A protein surface that mixes exposed hydrocarbon with charged and polar groups poses a double problem: a binder must cover the nonpolar patches while compensating the polar groups that it strips of water. The site considered here, on a bacterial anti-sigma factor antagonist, is such a surface, formed by helices and their adjoining loops.

Target sequence: MVFMLKVHAKKLGNVTVLCLQGQIVNGETKALRDSMNSMLQTSVLILDFSRVTTVDAHGLGVLLELRAQTEENGIRFKLINVSKHLLKVFEITRLDTVFQISSAVEFFPAAASHRAMMQALKSCA

Starting design, a minibinder of 63 residues: MKSFKERVKELKEYLEENGFSPERFFKDLFKVAKKRKNPELRKHLKEIVKEFEKQDPDFKINN

Computed backbone of the complex, before any changes:
Amino acid sequence: MVFMLKVHAKKLGNVTVLCLQGQIVNGETKALRDSMNSMLQTSVLILDFSRVTTVDAHGLGVLLELRAQTEENGIRFKLINVSKHLLKVFEITRLDTVFQISSAVEFFPAAASHRAMMQALKSCA
Amino acid sequence: MKSFKERVKELKEYLEENGFSPERFFKDLFKVAKKRKNPELRKHLKEIVKEFEKQDPDFKINN
Repeated sequence: MVFMLKVHAKKLGNVTVLCLQGQIVNGETKALRDSMNSMLQTSVLILDFSRVTTVDAHGLGVLLELRAQTEENGIRFKLINVSKHLLKVFEITRLDTVFQISSAVEFFPAAASHRAMMQALKSCA
Repeated sequence: MKSFKERVKELKEYLEENGFSPERFFKDLFKVAKKRKNPELRKHLKEIVKEFEKQDPDFKINN
């Protein structure tokens, strides 16, 4: 039984949110990789993990590729709504120190940016 | 807060819950560390594997 990874991009100003649903695992990462080319015109890239159940080692590698590419292009890269279950994997591998992982509480942009991000996040829920 | 030993136990549980082979998971993660030229991750993975071997006698990984 396989859950297809679905990626839906929401753009608001200079912020792009990728709404992820399913598993970020080997064989299911093409949609996420393909999003890279459309993201190079944004200033902030946010990956919403609220509907992500599972990440394997290949998926972690793809996330590191995304971080490296966004850093190379001056794009801020953040993961939000990562479950406590998945955080255990990030923490033991120390990838929680590599990614900017936020809860909604820790994400305090300026008022205009905050409203834009909240609108984008509502469409992922 | 949580000890390293407890965190490795949680990783073992995560792998079991998702039906992931521990051997495949670590082999693939070592490939990621090599591809990303990340010696700190590689060194840390060796520490995790050493503890994982203590907790799972059936686990075997080639160096």

All structures and outcomes described here are computed, and statements about binding express the predicted quality of the interface, untested by experiment. Each trial makes one or two swaps in the binder, starting from the best design so far, called the reference.

## Trial 1: Asp28

With histidine in place of Asp28, the binder is predicted to underperform the reference by a wide margin. Asp28, in helix 2, only grazes target Ala57, yet the variant cannot be placed on the target with confidence. So slight a contact does not explain the loss.

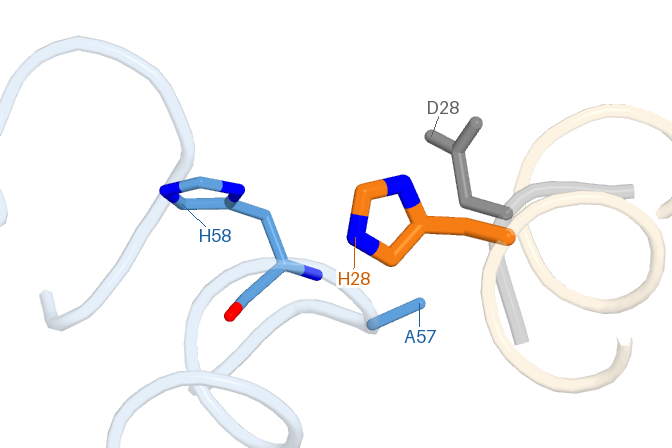
Histidine in place of Asp28 near target Ala57 and His58, with the old side chain gray, the new one orange and target residues blue. These views use one predicted model apiece and draw its polar contacts as dashes; only those that persist from model to model count as bonds in the text.

## Trial 2: Leu29 and Val32

With methionine in place of Leu29 and glutamate in place of Val32, predicted binding deteriorates sharply. In helix 2, Met29 keeps the contact with target Ala57 and adds Thr93, but Glu32 scarcely reaches target Gly61, against which valine packs. Binder Phe25 also loses target Asp56. A carboxylate may be a poor cover for the surface left open by glycine, although neither swap is tested alone.

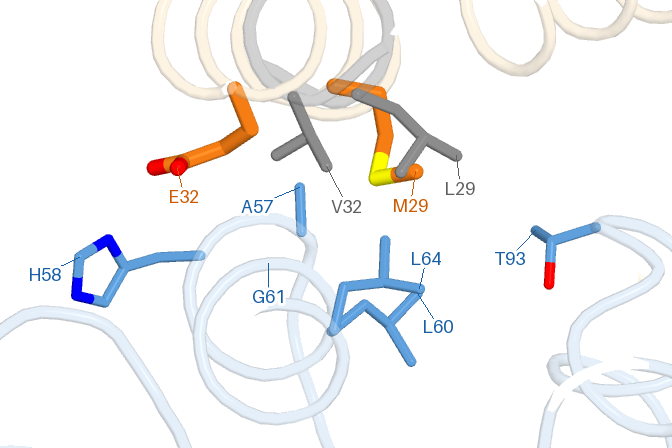
Methionine in place of Leu29 and glutamate in place of Val32, with target Ala57, Leu60, Gly61 and Thr93.

## Trial 3: Phe20 and Leu29

For modelled binding, lysine in place of Phe20 together with phenylalanine in place of Leu29 is strongly detrimental. In the reference, the loop residue Phe20 lies against target Thr54 and Asp56, and Leu29 against target Ala57. The variant has no reliable bound arrangement. Losing the loop's flat aromatic surface is one plausible cause.

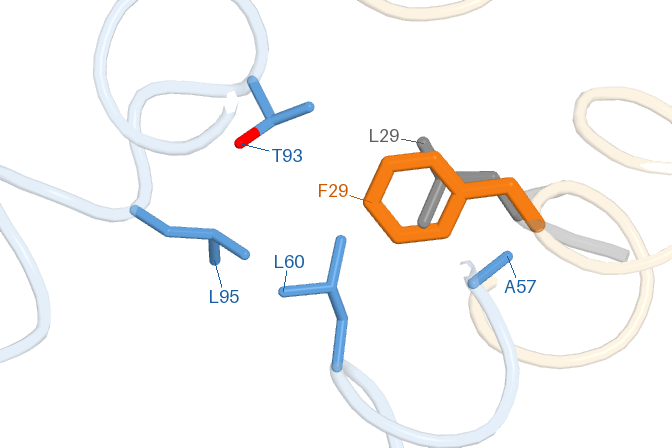
Phenylalanine in place of Leu29, with target Ala57, Leu60, Thr93 and Leu95.

## Trial 4: Arg7 and Glu47

Glycine in place of Arg7 and leucine in place of Glu47 bring a decrease in predicted binding. Arg7, in helix 1, rests on target Ile92, which glycine hardly touches, while position 47 in helix 3 makes no steady contact either way. Binder Val8 gains target Ile92, but binder Phe25 loses target Asp56. Glycine may both remove packing and loosen the helix, though the leucine could also contribute.

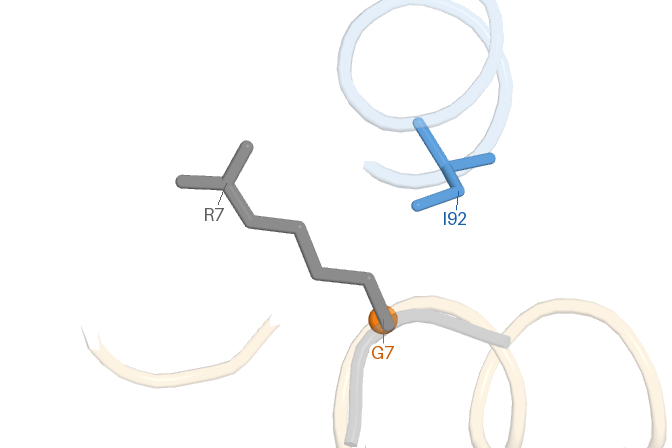
Glycine in place of Arg7, with target Ile92.

## Trial 5: Glu10 and Asp28

With methionine in place of Glu10 and tyrosine in place of Asp28, the binder is expected to fall far short of the reference. Glu10, in helix 1, originally lies against target Lys88, and Asp28 brushes target Ala57. No dependable complex emerges. Both swaps remove a negative charge, one of them beside a target lysine, which may account for part of the loss.

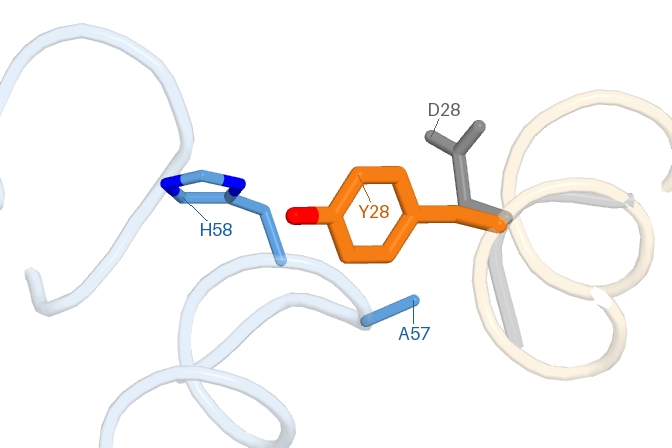
Tyrosine in place of Asp28, laid onto the reference pose near target Ala57 and His58.

## Trial 6: Phe25 and Asp28

With tyrosine in place of Phe25 and serine in place of Asp28, computed binding worsens greatly. Phe25, in helix 2, covers target Asp56 and Ala57 in the reference, whereas the variant's placement is uncertain. The added hydroxyl may be hard to accommodate, but Asp28 is also suspect, since all three of its replacements accompany large losses.

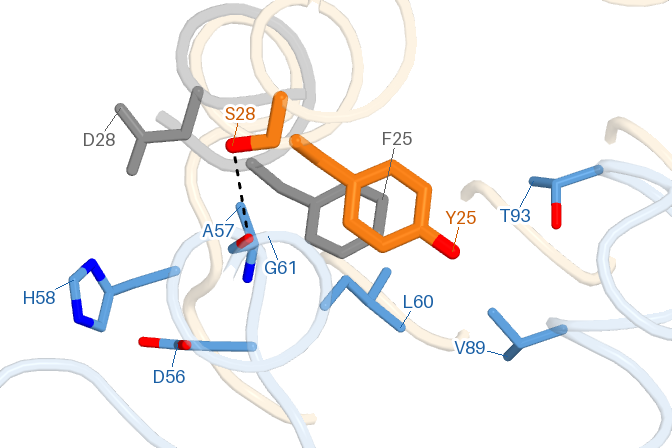
Tyrosine in place of Phe25 and serine in place of Asp28, with target Asp56, Ala57, His58 and Leu60.

## Trial 7: Phe4 and Lys35

Alanine in place of Phe4 with arginine in place of Lys35 is predicted to be highly detrimental. In the reference, Phe4 in helix 1 contacts target Ile92, and Lys35 in helix 2 forms a salt bridge with target Glu65. The variant yields no trustworthy pose. Arginine preserves the charge while alanine removes a whole ring, so position 4 seems the likelier cause.

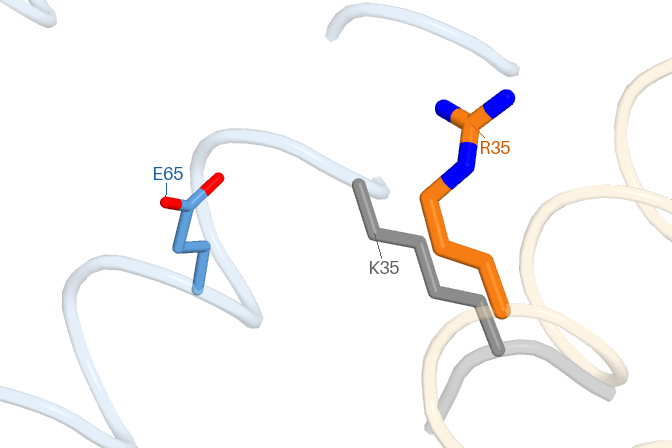
Arginine in place of Lys35, with target Glu65.

## Trial 8: Met1

Glycine in place of Met1 gives an increase in predicted binding. Neither residue at this terminal loop position touches the target steadily, so the contacts offer no explanation. The swap is carried forward in the new reference.

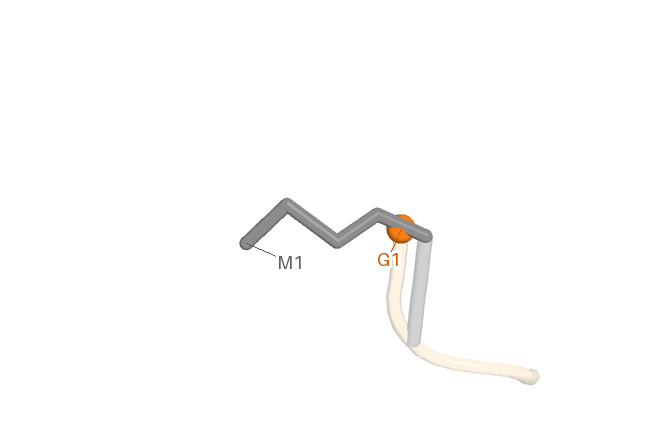
Glycine in place of Met1, with no target residue near enough to draw.

## Trial 9: Phe4 and Glu10

With histidine in place of Phe4 and methionine in place of Glu10, the modelled binder performs far below the reference. The original residues meet target Ile92 and Lys88 respectively, and the variant cannot be positioned reliably. Either swap could spoil a chemical match, since histidine offers isoleucine a more polar ring and methionine offers lysine no countercharge.

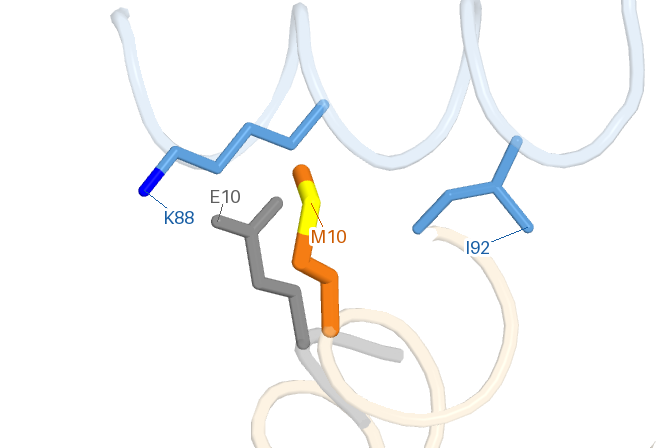
Methionine in place of Glu10, with target Lys88 and Ile92.

## Trial 10: Leu29 and Lys37

With phenylalanine in place of Leu29 and arginine in place of Lys37, predicted binding improves. Where leucine packs against target Ala57 alone, the larger ring also reaches target Leu60 and Thr93. Loop position 37 has no lasting contact before or after. Broader nonpolar coverage is the likely reason, though it is not isolated, and the result points to Lys20 as the liability in trial 3. Both swaps join Gly1 in the reference.

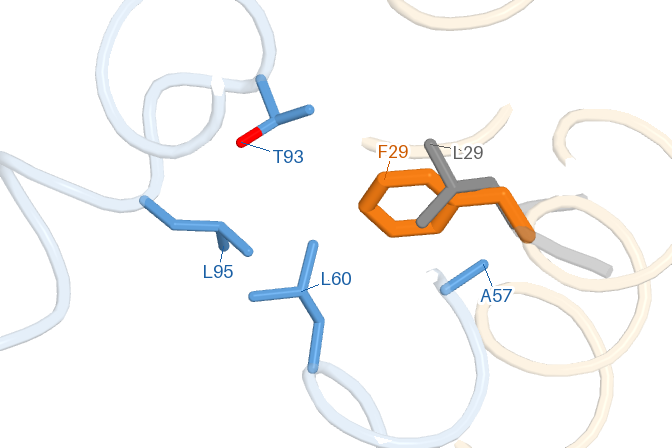
Phenylalanine in place of Leu29, beside target Ala57, Leu60, Thr93 and Leu95.

## Trial 11: Arg7 and Glu10

For computed binding, glutamate in place of Arg7 with asparagine in place of Glu10 is severely detrimental. The new side chains still rest on target Ile92 and Lys88 respectively, although binder Phe25 loses target Asp56. Electrostatics may be responsible, as Glu7 brings negative charge toward target Glu91 and Asn10 withdraws it from target Lys88.

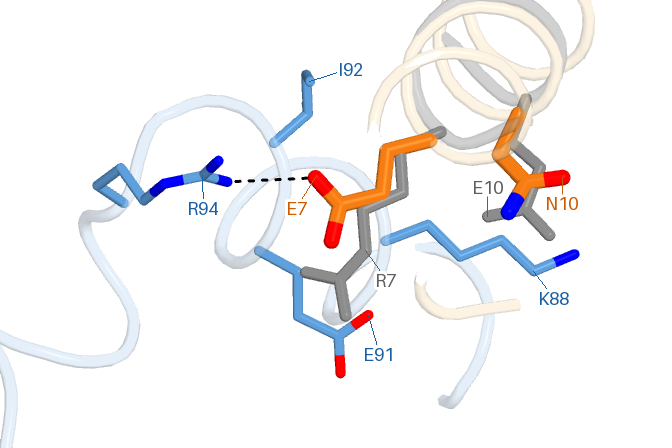
Glutamate in place of Arg7 and asparagine in place of Glu10, with target Lys88, Glu91, Ile92 and Arg94.

## Trial 12: Arg7

Glutamine in place of Arg7 produces essentially no change in predicted binding, and the reference stands. Glutamine lies against target Ile92 as arginine does, which suggests that a neutral side chain of sufficient length can serve here.

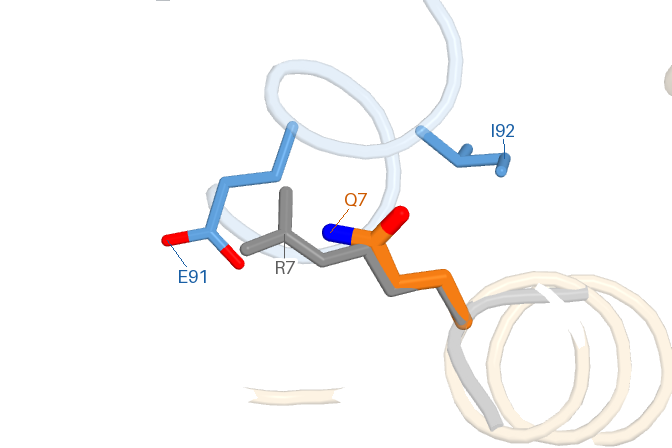
Glutamine in place of Arg7, with target Glu91 and Ile92.

## Trial 13: Phe25 and Arg36

With tyrosine in place of Phe25 and histidine in place of Arg36, the binder is predicted to underperform the reference. Tyr25 retains the contacts with target Asp56 and Ala57. Arg36, in helix 2, only skims target Leu64, Glu65 and Ala68, whereas histidine packs against the first two and hydrogen bonds to the backbone of target Gly61. These added contacts do not explain the decline. Partly burying the tyrosine hydroxyl may carry a cost, which would also fit trial 6.

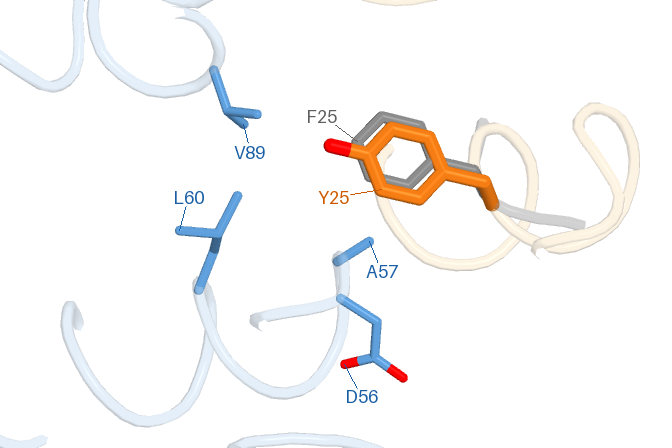
Tyrosine in place of Phe25, with target Asp56, Ala57, Leu60 and Val89.

## Trial 14: Phe4 and Glu10

With glycine in place of Phe4 and arginine in place of Glu10, modelled binding deteriorates steeply. No convincing complex is obtained, so the cause must be inferred from the reference. Glycine removes the ring that covers target Ile92, and arginine sets a like charge beside target Lys88.

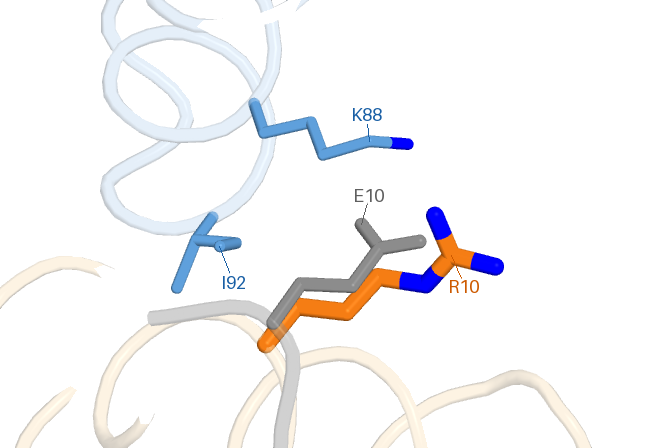
Arginine in place of Glu10, with target Lys88 and Ile92.

## Trial 15: Lys31 and His44

For predicted binding, glutamate in place of Lys31 with arginine in place of His44 is beneficial. Position 31, in helix 2, has no steady target contact in either form. In helix 3, Arg44 keeps histidine's hydrogen bond to the backbone of target Ile92 and its packing against target Thr93 and Arg94, but loses the hydrogen bond to Arg94 and brings a like charge close to it.

Elsewhere, binder Arg7 gains a salt bridge with target Glu91 and binder Ile48 reaches target Thr93, while binder Leu11 leaves target Ile92. These adjustments may outweigh the repulsion, but neither swap can be credited alone. Both are carried forward.

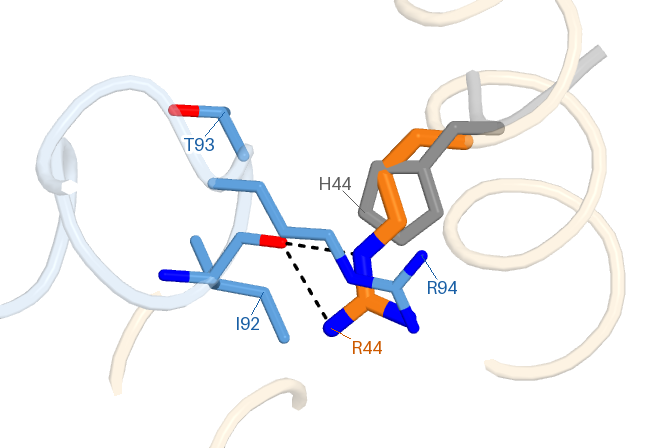
Arginine in place of His44, with target Ile92, Thr93 and Arg94.

## Trial 16: Phe25 and Ile48

Lysine in place of Phe25 and methionine in place of Ile48 cause a large decrease in predicted binding. In the reference, Phe25 covers target Asp56 and Ala57, and Ile48 in helix 3 meets target Ile92 and Thr93. The variant's binding mode is unresolved. Two flexible side chains, one of them charged, may be unable to reproduce that packing.

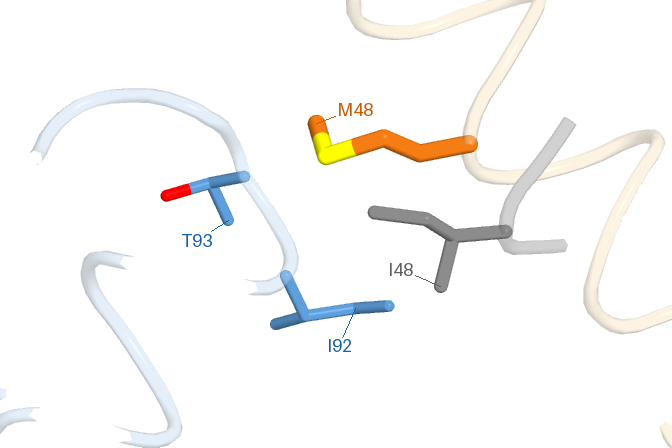
Methionine in place of Ile48, laid onto the reference pose near target Ile92 and Thr93.

## The resulting design and the demands of the site

The best design is that of trial 15, which differs from the start by Gly1, Phe29, Glu31, Arg37 and Arg44. It is predicted to bind far better than the starting design, with a confidently modelled interface.

Final sequence: GKSFKERVKELKEYLEENGFSPERFFKDFFEVAKKRRNPELRKRLKEIVKEFEKQDPDFKINN

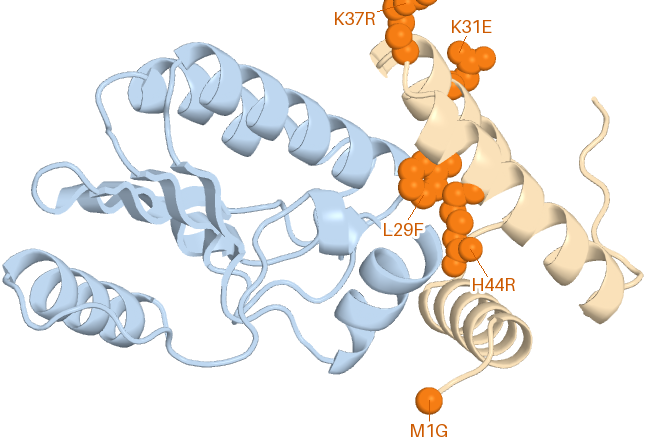
The final complex, with the target pale blue, the binder pale orange and side chains that differ from the start as orange spheres.

The predictions favor nonpolar coverage of two neighboring regions. Binder Phe4, Val8 and Ile48 gather around target Ile92, joined by a long side chain at position 7, where arginine can also pair with target Glu91. Binder Phe20, Phe25 and Phe29 supply aromatic surface along target residues Thr54 to Ala57, with the last ring extending to target Leu60, Thr93 and Leu95. Beside them, the compact binder Val32 covers target Gly61.

Polar contacts complete the modelled interface. Binder Arg44 hydrogen bonds to the backbone of target Ile92, and the acidic binder Glu10 lies against target Lys88. Binder Tyr14, Glu17 and Asn18 hydrogen bond to the target's Val55 backbone, His85 and Thr54 respectively, although no trial tests them.

On the binder, the predictions favor keeping Asp28, for reasons the contacts leave open. They disfavor small or polar residues at position 4, glycine or glutamate at 7, loss of the acid at 10, lysine at 20 or 25, tyrosine at 25 and glutamate at 32. These cautions come from paired swaps, so each remains an inference about the individual position.